# Tuning a Nanobody Interface Against a Fungal Hydrophobin

The target is a hydrophobin from Magnaporthaceae.

Target sequence: MFKSTILALGAVALLGGQAAAFNTCEANRIYCGYELIEQPEPDRTLWTIRVNAALTRAGQTPITVDKQIQSRFRCNTDRVSLTFVNFCLSTPGSFCQPRDNQACNGIDSCCLPV

Starting binder, a nanobody, with both chains numbered sequentially rather than by an antibody scheme: DVQLVESGGGLVQPGGSLRLSCAASGDIFRIIFSGWYRQAPGKQRELVATIFGSGGTLYADSVKGRFTISRDNAKNTVYLQMNSLRPEDTAVYYCNALIKGSSGSIGPYWGQGTLVTVSS

Predicted starting complex, target first:
């Protein structure tokens, strides 16, 4: 399992915050919507479709930009489809924290109000 | 620790323009995303625009074509250019950002808000 395939390319060499694009996710890991959608095209469109499908399946309609970027999604075992977990902005002041935030667990995103 | 300071709010007539600024200072290693929320009296806070570290942008449907988010990385400043303003754009506008510091801290940060009033 290549957990850190992007890590070495994206973290150090990309001053200004750009990471390498990807079109599959790590099975069972939980992502913030923005971690998936901020890809360059065509991967942004791809991930936006998958995020919207997960929101629709979970009854999270109408779909808003907040729900697309500030919700948590589990990567399904097929590594391409997503399951909606929750919307972090349901708690005022809470944001979806990226997967590498140690205040969560360093591997899955979480919602934090601090 | 990071501080976000908004400026540029004020009173403007319908159809007018304003440019909001949000300057970030402090322990900034990487800005993951930044953007603008607004809250009108008695309403829920809503996202207006987001700019990602990659440069990609997203906008609320209510502001597409009228508002533009941009940034100046040298100044750690995010801008919201608001054109064709309408009375329903009246709100307190809050800058927000998710920023990783050099110390390894990651936190959401919010500004204090700047009032935009659109009325004739």
């Amino acid at each position: 399992m290549f957990k850190s395939t992007i890590l070495a390319l994206g973290a150090v060499a990309l001053l200004g915050g750009q990471a390498a694009a990807f079109n599959t996710c790590e099975a069972n890991r939980i992502y913030c919507g923005y971690e998936l959608i901020e890809q360059p095209e065509p991967d942004r469109t791809l991930w936006t479709i998958r995020v919207n499908a997960a929101l629709t399946r979970a009854g999270q309609t109408p779909i808003t930009v907040d729900k697309q970027i500030q919700s948590r999604f589990r990567c399904n075992t097929d590594r391409v489809s997503l399951t909606f977990v929750n919307f972090c902005l349901s708690t005022p002041g809470s944001f979806c924290q990226p997967r590498d935030n140690q205040a969560c667990n360093g591997i899955d995103s979480c919602c934090l109000p601090v | 620790d990071v501080q976000l300071v908004e400026s540029g709010g004020g009173l403007v007539q319908p159809g007018g323009s304003l440019r909001l600024s949000c300057a970030a200072s402090g322990d900034i290693f990487r800005i993951i995303f930044s953007g603008w929320y607004r809250q009108a009296p008695g309403k829920q806070r809503e996202l207006v625009a987001t700019i990602f570290g990659s440069g990609g942008t997203l906008y609320a449907d209510s502001v597409k074509g009228r508002f533009t988010i941009s940034r100046d990385n040298a100044k750690n400043t995010v801008y919201l250019q608001m054109n064709s303003l309408r009375p329903e754009d009246t709100a307190v506008y809050y800058c927000n950002a998710l920023i990783k510091g050099s110390s390894g801290s990651i936190g959401p940060y919010w500004g204090q808000g700047t009032l935009v009033t659109v009325s004739s």

All structures here are computed models, and every effect on binding is an estimate drawn from them that no experiment has tested.

## CDR2 near the target's Ile69

Trial 1 makes the mutation Thr50 to Asp at the start of CDR2, the binder's second variable loop. It is computed to be unfavorable. In the baseline, the binder's Thr50 rests against the target's Ile69. The model gives no reliable placement for the mutant, so its new contacts can't be read. A likely reason for the loss is that a charged group suits a greasy isoleucine poorly. The baseline stays as it is.

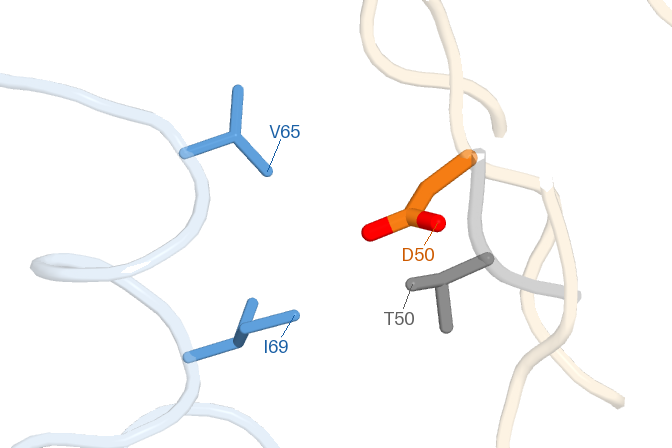
Thr50 to Asp in the binder, with the old side chain in gray, the new one in orange, and the target's Val65 and Ile69 in blue. In every panel, a dashed line is a polar contact in that particular model; the discussion ignores those that don't recur across predictions.

Trial 2 moves two residues along CDR2, with Phe52 to Asp. Predicted affinity is much lower. Phe52 lies against the target's Tyr34, Glu38 and Ile69, and the mutant again has no dependable pose. Asp gives up a large hydrophobic surface, which probably accounts for much of the predicted loss. The starting design remains the baseline.

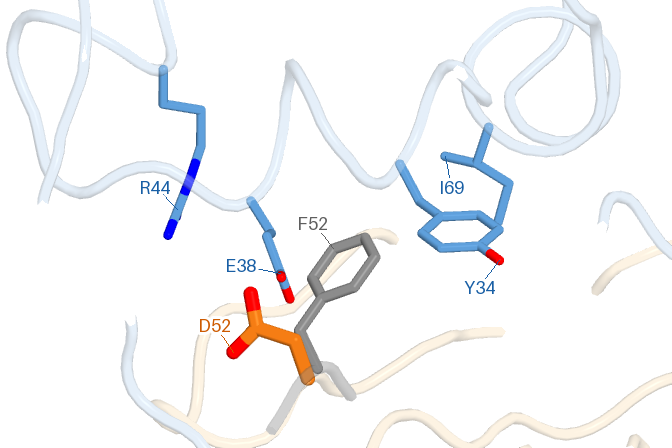
Phe52 to Asp, laid onto the earlier design's pose, near the target's Tyr34, Glu38, Arg44 and Ile69.

Trial 3 returns to position 50 with Thr50 to Gln. The result is a predicted loss, plain but not extreme. Gln is uncharged, so charge can't be the whole story at this position. Like Asp, though, it is more polar than Thr, and that may be what sits badly beside the target's Ile69. The mutant's own contacts are too uncertain to describe, and the baseline is kept.

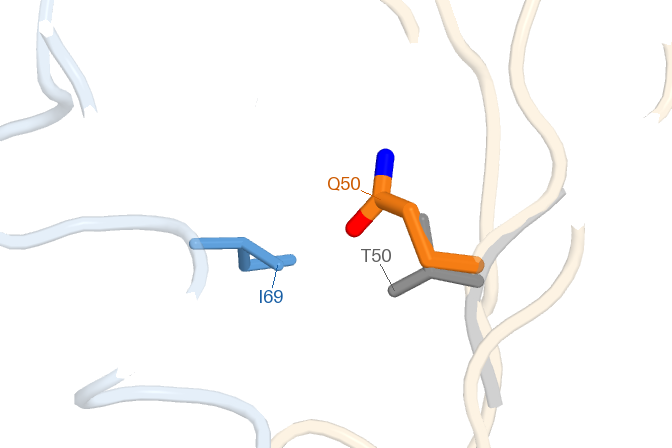
Thr50 to Gln in the binder, beside the target's Ile69.

Trial 4 tests the far end of CDR2 with Tyr59 to Pro. Predicted affinity is about the same. Tyr59 only grazes the target's Val65, and so does Pro59. With so little contact to begin with, there is probably little to lose. The mutation is not carried forward.

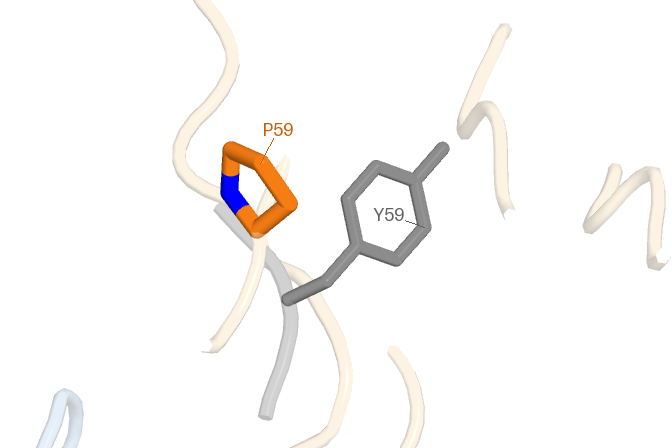
Tyr59 to Pro in the binder, where no target residue is close enough to be drawn.

Trial 5 keeps to that position with Tyr59 to Ile. This too is computed to be neutral. Ile59 has the same slight touch on the target's Val65, which fits the idea that this side chain sits at the margin of the interface. The baseline doesn't change.

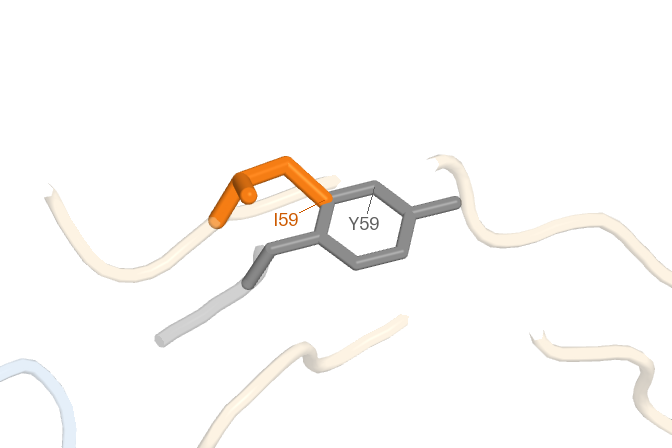
Tyr59 to Ile in the binder, again with no target residue near enough to be drawn.

## CDR1 and CDR2 around the target's Tyr34 and Glu38

Trial 6 turns to CDR1, the first variable loop, with Ile32 to Val. No real change in affinity is predicted. Ile32 sits against the target's Tyr34, and Val32 does the same. Val is only slightly smaller and just as hydrophobic, so the swap plausibly costs little. Ile32 stays in the baseline.

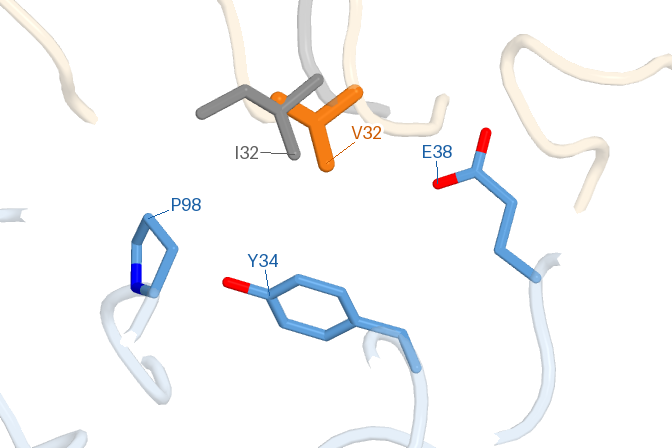
Ile32 to Val in the binder, near the target's Tyr34, Glu38 and Pro98.

Trial 7 puts the opposite charge at a position already seen, with Phe52 to Arg. The mutation is computed to be strongly unfavorable. On paper, Arg might pair with the target's acidic Glu38, but the model offers no trustworthy pose to show that it does. As with Asp, the likely cost is the hydrophobic surface that Phe52 lays against Tyr34 and Ile69. Phe52 is retained.

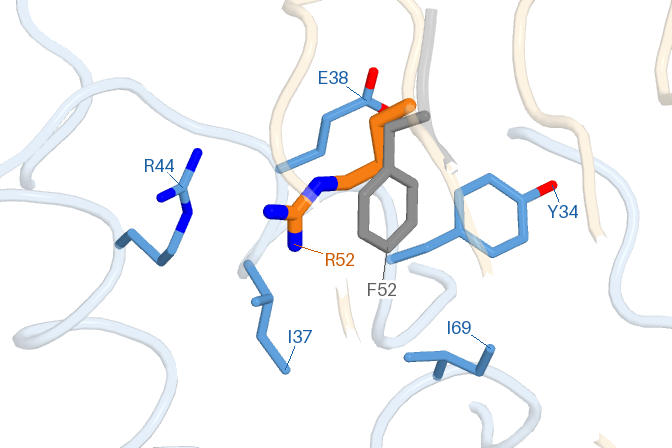
Phe52 to Arg in the binder, near the target's Tyr34, Ile37, Glu38, Arg44 and Ile69.

Trial 8 gives a side chain to a bare position in CDR2, with Gly56 to Ile. There is a large predicted gain. Gly56 hardly meets the target's Arg44, whereas Ile56 lies against Glu38, Gln39 and Arg44. Elsewhere in the binder, Tyr37 now also rests on the target's Phe95, and Ser54 gains a hydrogen bond to Glu38. The added hydrophobic bulk probably covers target surface that Gly leaves open. This design becomes the baseline.

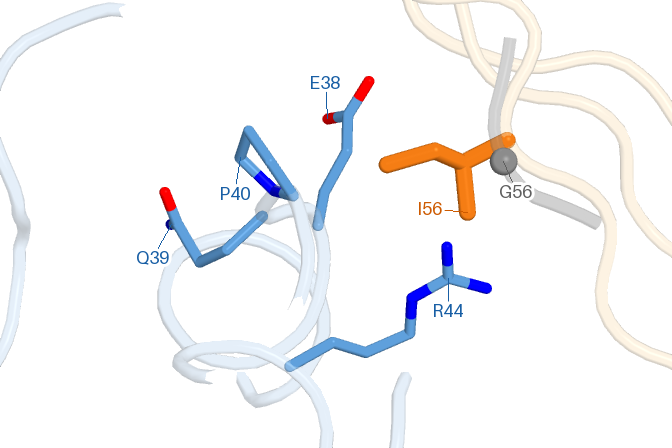
Gly56 to Ile in the binder, near the target's Glu38, Gln39, Pro40 and Arg44.

Trial 9 enlarges an aromatic residue in CDR1, with Phe33 to Trp. Predicted affinity is higher, by a plain margin. Phe33 sits against the target's Tyr34 and Phe95; Trp33 keeps both contacts and adds Gln70. The wider ring system likely explains the extra reach. Trp33 joins Ile56 in the new baseline.

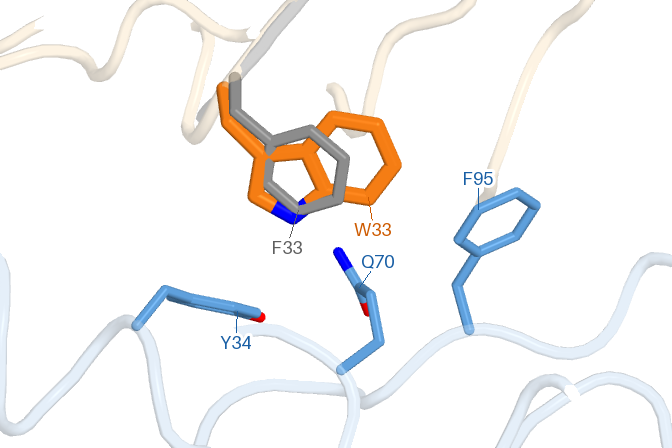
Phe33 to Trp in the binder, near the target's Tyr34, Gln70 and Phe95.

## CDR3 and the loops beside it

Trial 10 swaps one positive residue for another in CDR3, the third variable loop, with Lys100 to Arg. It is computed to be favorable. Lys100 has no lasting contact with the target, while the binder's Arg100 forms a salt bridge with the target's Asp100. Both side chains carry a positive charge, so charge alone doesn't separate them; Arg's larger charged group may simply engage Asp100 more readily. The baseline now carries Ile56, Trp33 and Arg100.

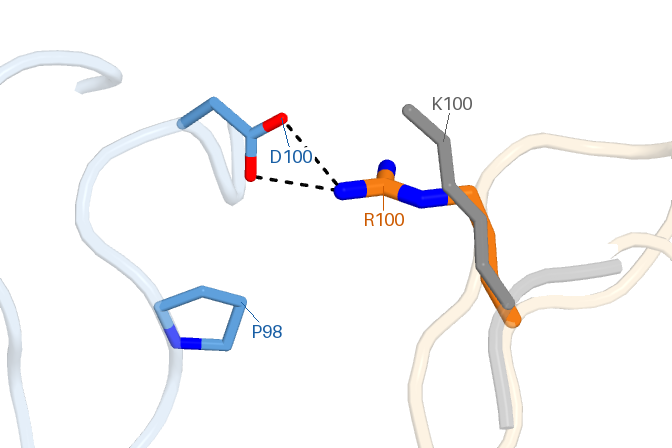
Lys100 to Arg in the binder, near the target's Pro98 and Asp100.

Trial 11 repeats Phe52 to Arg, this time in the improved baseline. Again a large loss is predicted. Phe52 still rests on the target's Tyr34, Glu38 and Ile69, and the Arg variant still lacks a pose worth interpreting. The three changes made since the first attempt don't rescue it, which suggests that the need for a hydrophobic residue here is not tied to one version of the binder. Phe52 stays.

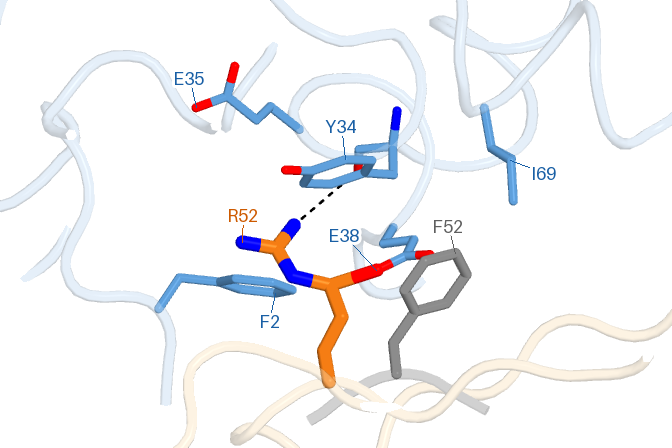
Phe52 to Arg in the updated binder, near the target's Tyr34, Glu38 and Ile69.

Trial 12 places a negative charge in CDR3, with Leu98 to Glu. Predicted affinity falls sharply. Leu98 makes only light contact with the target's Tyr34, Cys96, Gln97 and Pro98. Glu98 gains a hydrogen bond to Gln97, yet the binder's Pro108 loses its contact with the target's Pro113. Putting a charge where a hydrophobic side chain sat probably costs more than the new bond returns. The baseline holds.

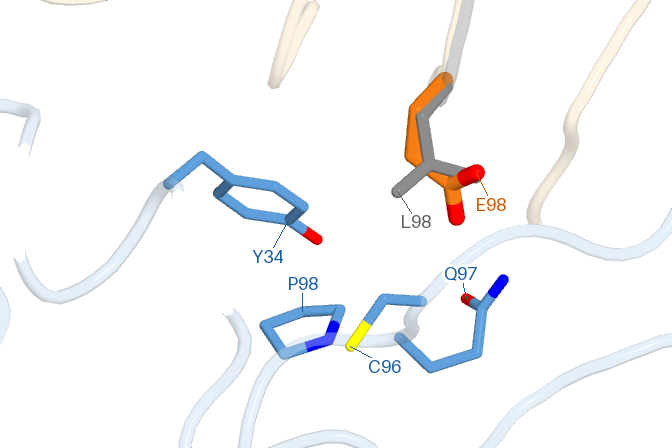
Leu98 to Glu in the binder, near the target's Tyr34, Cys96, Gln97 and Pro98.

Trial 13 trims the same residue, with Leu98 to Ala. It, too, brings a large predicted loss. Ala98 has no steady contact with the target. Ala is uncharged, so the lost hydrophobic bulk is the likelier cause here, although Leu98's light contacts don't fully explain so large an effect. Leu98 is kept.

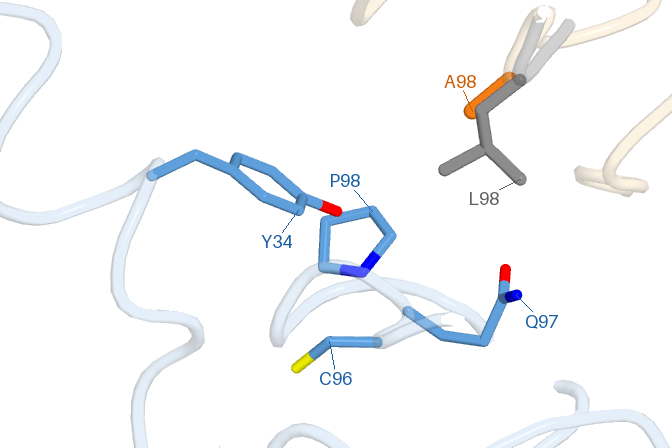
Leu98 to Ala in the binder, near the target's Tyr34, Cys96, Gln97 and Pro98.

Trial 14 revisits position 56 in CDR2, with Ile56 to Tyr. The mutation is computed to be unfavorable. Tyr56 still lies against the target's Arg44 but gives up Glu38 and Gln39, both of which Ile56 covers. Size alone is evidently not enough; the bulkier, more polar ring may fit this spot less well. Ile56 remains in the baseline.

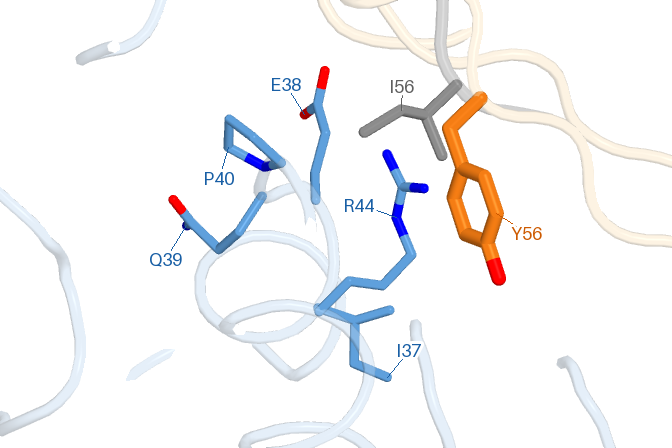
Ile56 to Tyr in the binder, near the target's Ile37, Glu38, Gln39, Pro40 and Arg44.

Trial 15 goes back to CDR3 with Leu98 to Pro. Predicted affinity is far lower. Pro98 of the binder has no lasting contact with the target, and two neighbors suffer as well: Ile106 comes away from the target's Pro98, and Pro108 from Pro113. Proline is rigid, so it may disturb the loop as well as removing Leu's side chain. The baseline is unchanged.

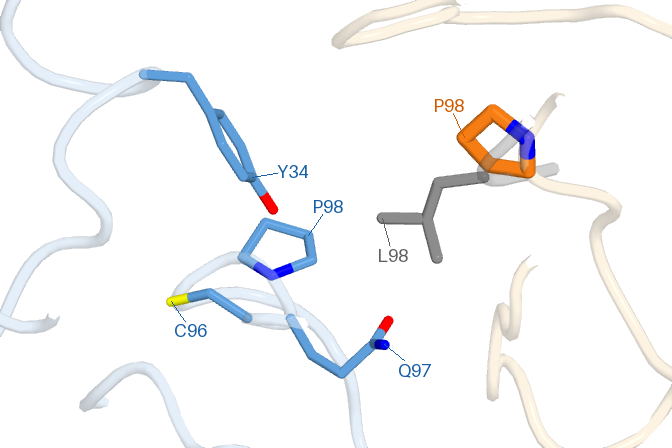
Leu98 to Pro in the binder, near the target's Tyr34, Cys96, Gln97 and Pro98.

Trial 16 enlarges a CDR1 side chain, with Ile32 to Phe. The outcome is a predicted loss of moderate size. In the current baseline Ile32 rests on the target's Pro98, and Phe32 does too, but the binder's Asn96 loses its contact with the target's Phe95. The larger ring may crowd its surroundings. Ile32 stays.

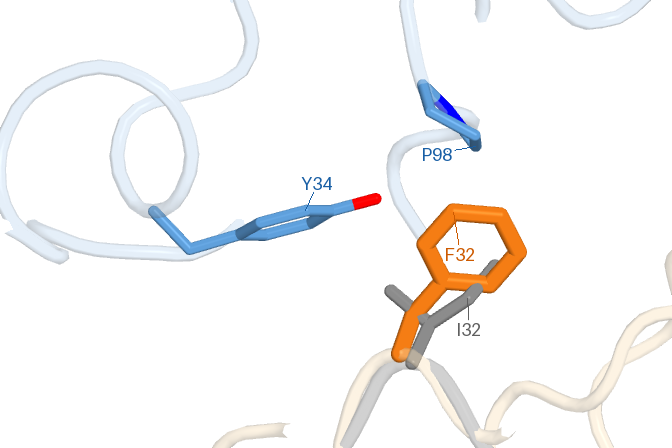
Ile32 to Phe in the binder, near the target's Tyr34 and Pro98.

Trial 17 examines that CDR3 neighbor directly, with Asn96 to Asp. Predicted affinity is lower. Asn96 sits against the target's Phe95, while Asp96 only brushes it. The two side chains are nearly the same size, so the added negative charge beside an aromatic ring is the probable cause. Asn96 is retained.

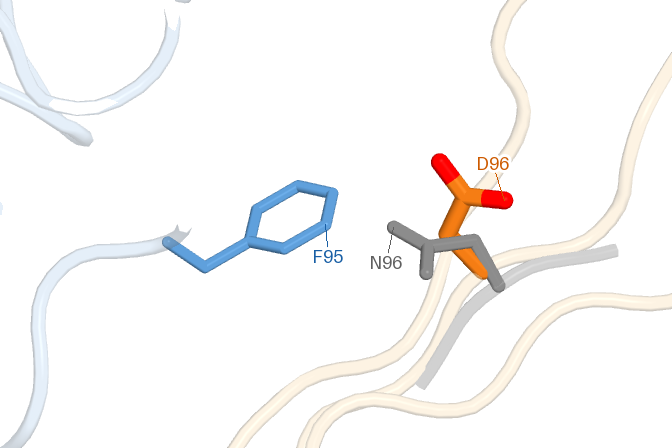
Asn96 to Asp in the binder, beside the target's Phe95.

## The middle of CDR2

Trial 18 tries a small, polar, uncharged residue, with Phe52 to Asn. It is computed to be highly unfavorable. Asn52's side chain bonds to the backbone of the target's Glu38, and the binder's Trp33 and Thr50 also gain hydrogen bonds to Glu38. In exchange, position 52 loses Tyr34 and Ile69, Thr50 leaves Ile69, and Ser54 loses its backbone hydrogen bond to Glu38. Leu47 shifts from Asp66 to Ile69. The new polar contacts apparently don't repay the lost hydrophobic surface. Phe52 stays in place.

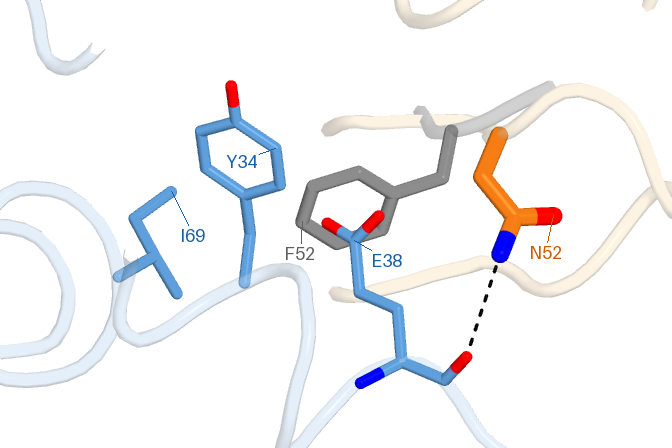
Phe52 to Asn in the binder, near the target's Tyr34, Glu38 and Ile69.

Trial 19 substitutes a flexible hydrophobic residue, with Phe52 to Met. Predicted affinity is essentially unchanged. Met52 meets the same three target residues as Phe52: Tyr34, Glu38 and Ile69. Hydrophobic bulk, rather than an aromatic ring, is therefore probably what matters here. The baseline keeps Phe52.

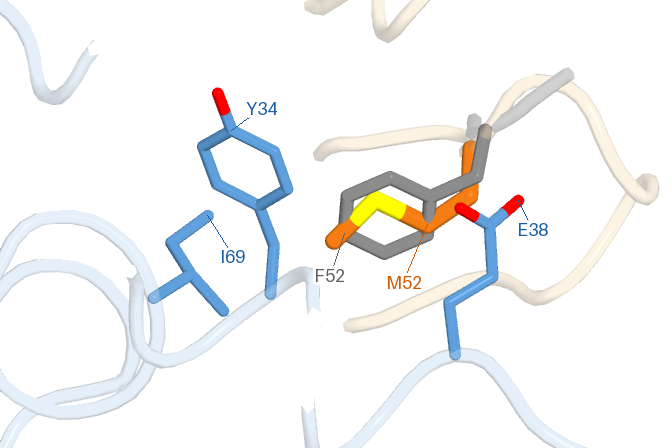
Phe52 to Met in the binder, near the target's Tyr34, Glu38 and Ile69.

The best design overall is thus the one reached in trial 10. It differs from the start by Phe33 to Trp, Gly56 to Ile and Lys100 to Arg, and its predicted affinity is far higher than the starting design's.

Final binder: DVQLVESGGGLVQPGGSLRLSCAASGDIFRIIWSGWYRQAPGKQRELVATIFGSGITLYADSVKGRFTISRDNAKNTVYLQMNSLRPEDTAVYYCNALIRGSSGSIGPYWGQGTLVTVSS

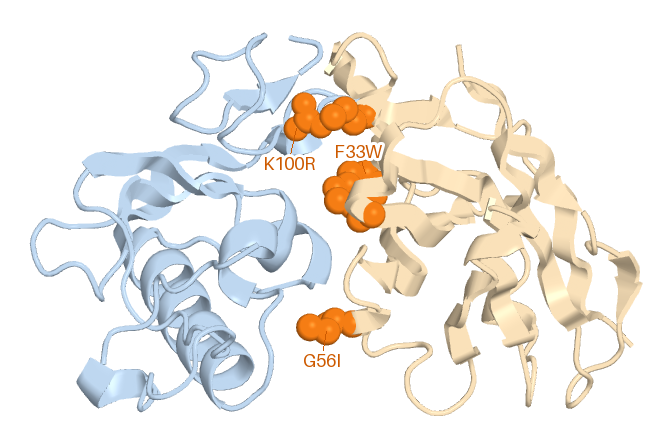
The whole final complex, with the target in pale blue, the binder in pale orange, and the side chains that differ from the start as orange spheres.

## What this target wants from a binder

The predictions favor a largely hydrophobic surface with a few well-placed polar contacts. Position 52 is the clearest case: Phe or Met works against the target's Tyr34, Glu38 and Ile69, while Asp, Arg and Asn all cost a great deal. Position 98 favors Leu over Glu, Ala or Pro, though its light contacts leave the size of that preference partly unexplained.

At position 56, Ile is favored over both Gly and Tyr, so the aim is a hydrophobic side chain that fits, not the biggest one. Position 33 favors Trp over Phe. Position 32 accepts Ile or Val, although Val was tested only in the starting design, and Phe is disfavored. Thr50 is best left alone, since both Asp and Gln are predicted to weaken binding beside Ile69.

Charge pays where it has a partner, as with the binder's Arg100 and the target's Asp100. It is best avoided beside the target's Phe95, where Asn96 is preferred to Asp. Position 59 appears tolerant and offers little leverage. Tyr37, Leu47, Ser54, Leu58, Ile106, Pro108 and Trp110 also touch the target in the final model, but none was varied, so their importance remains an open question.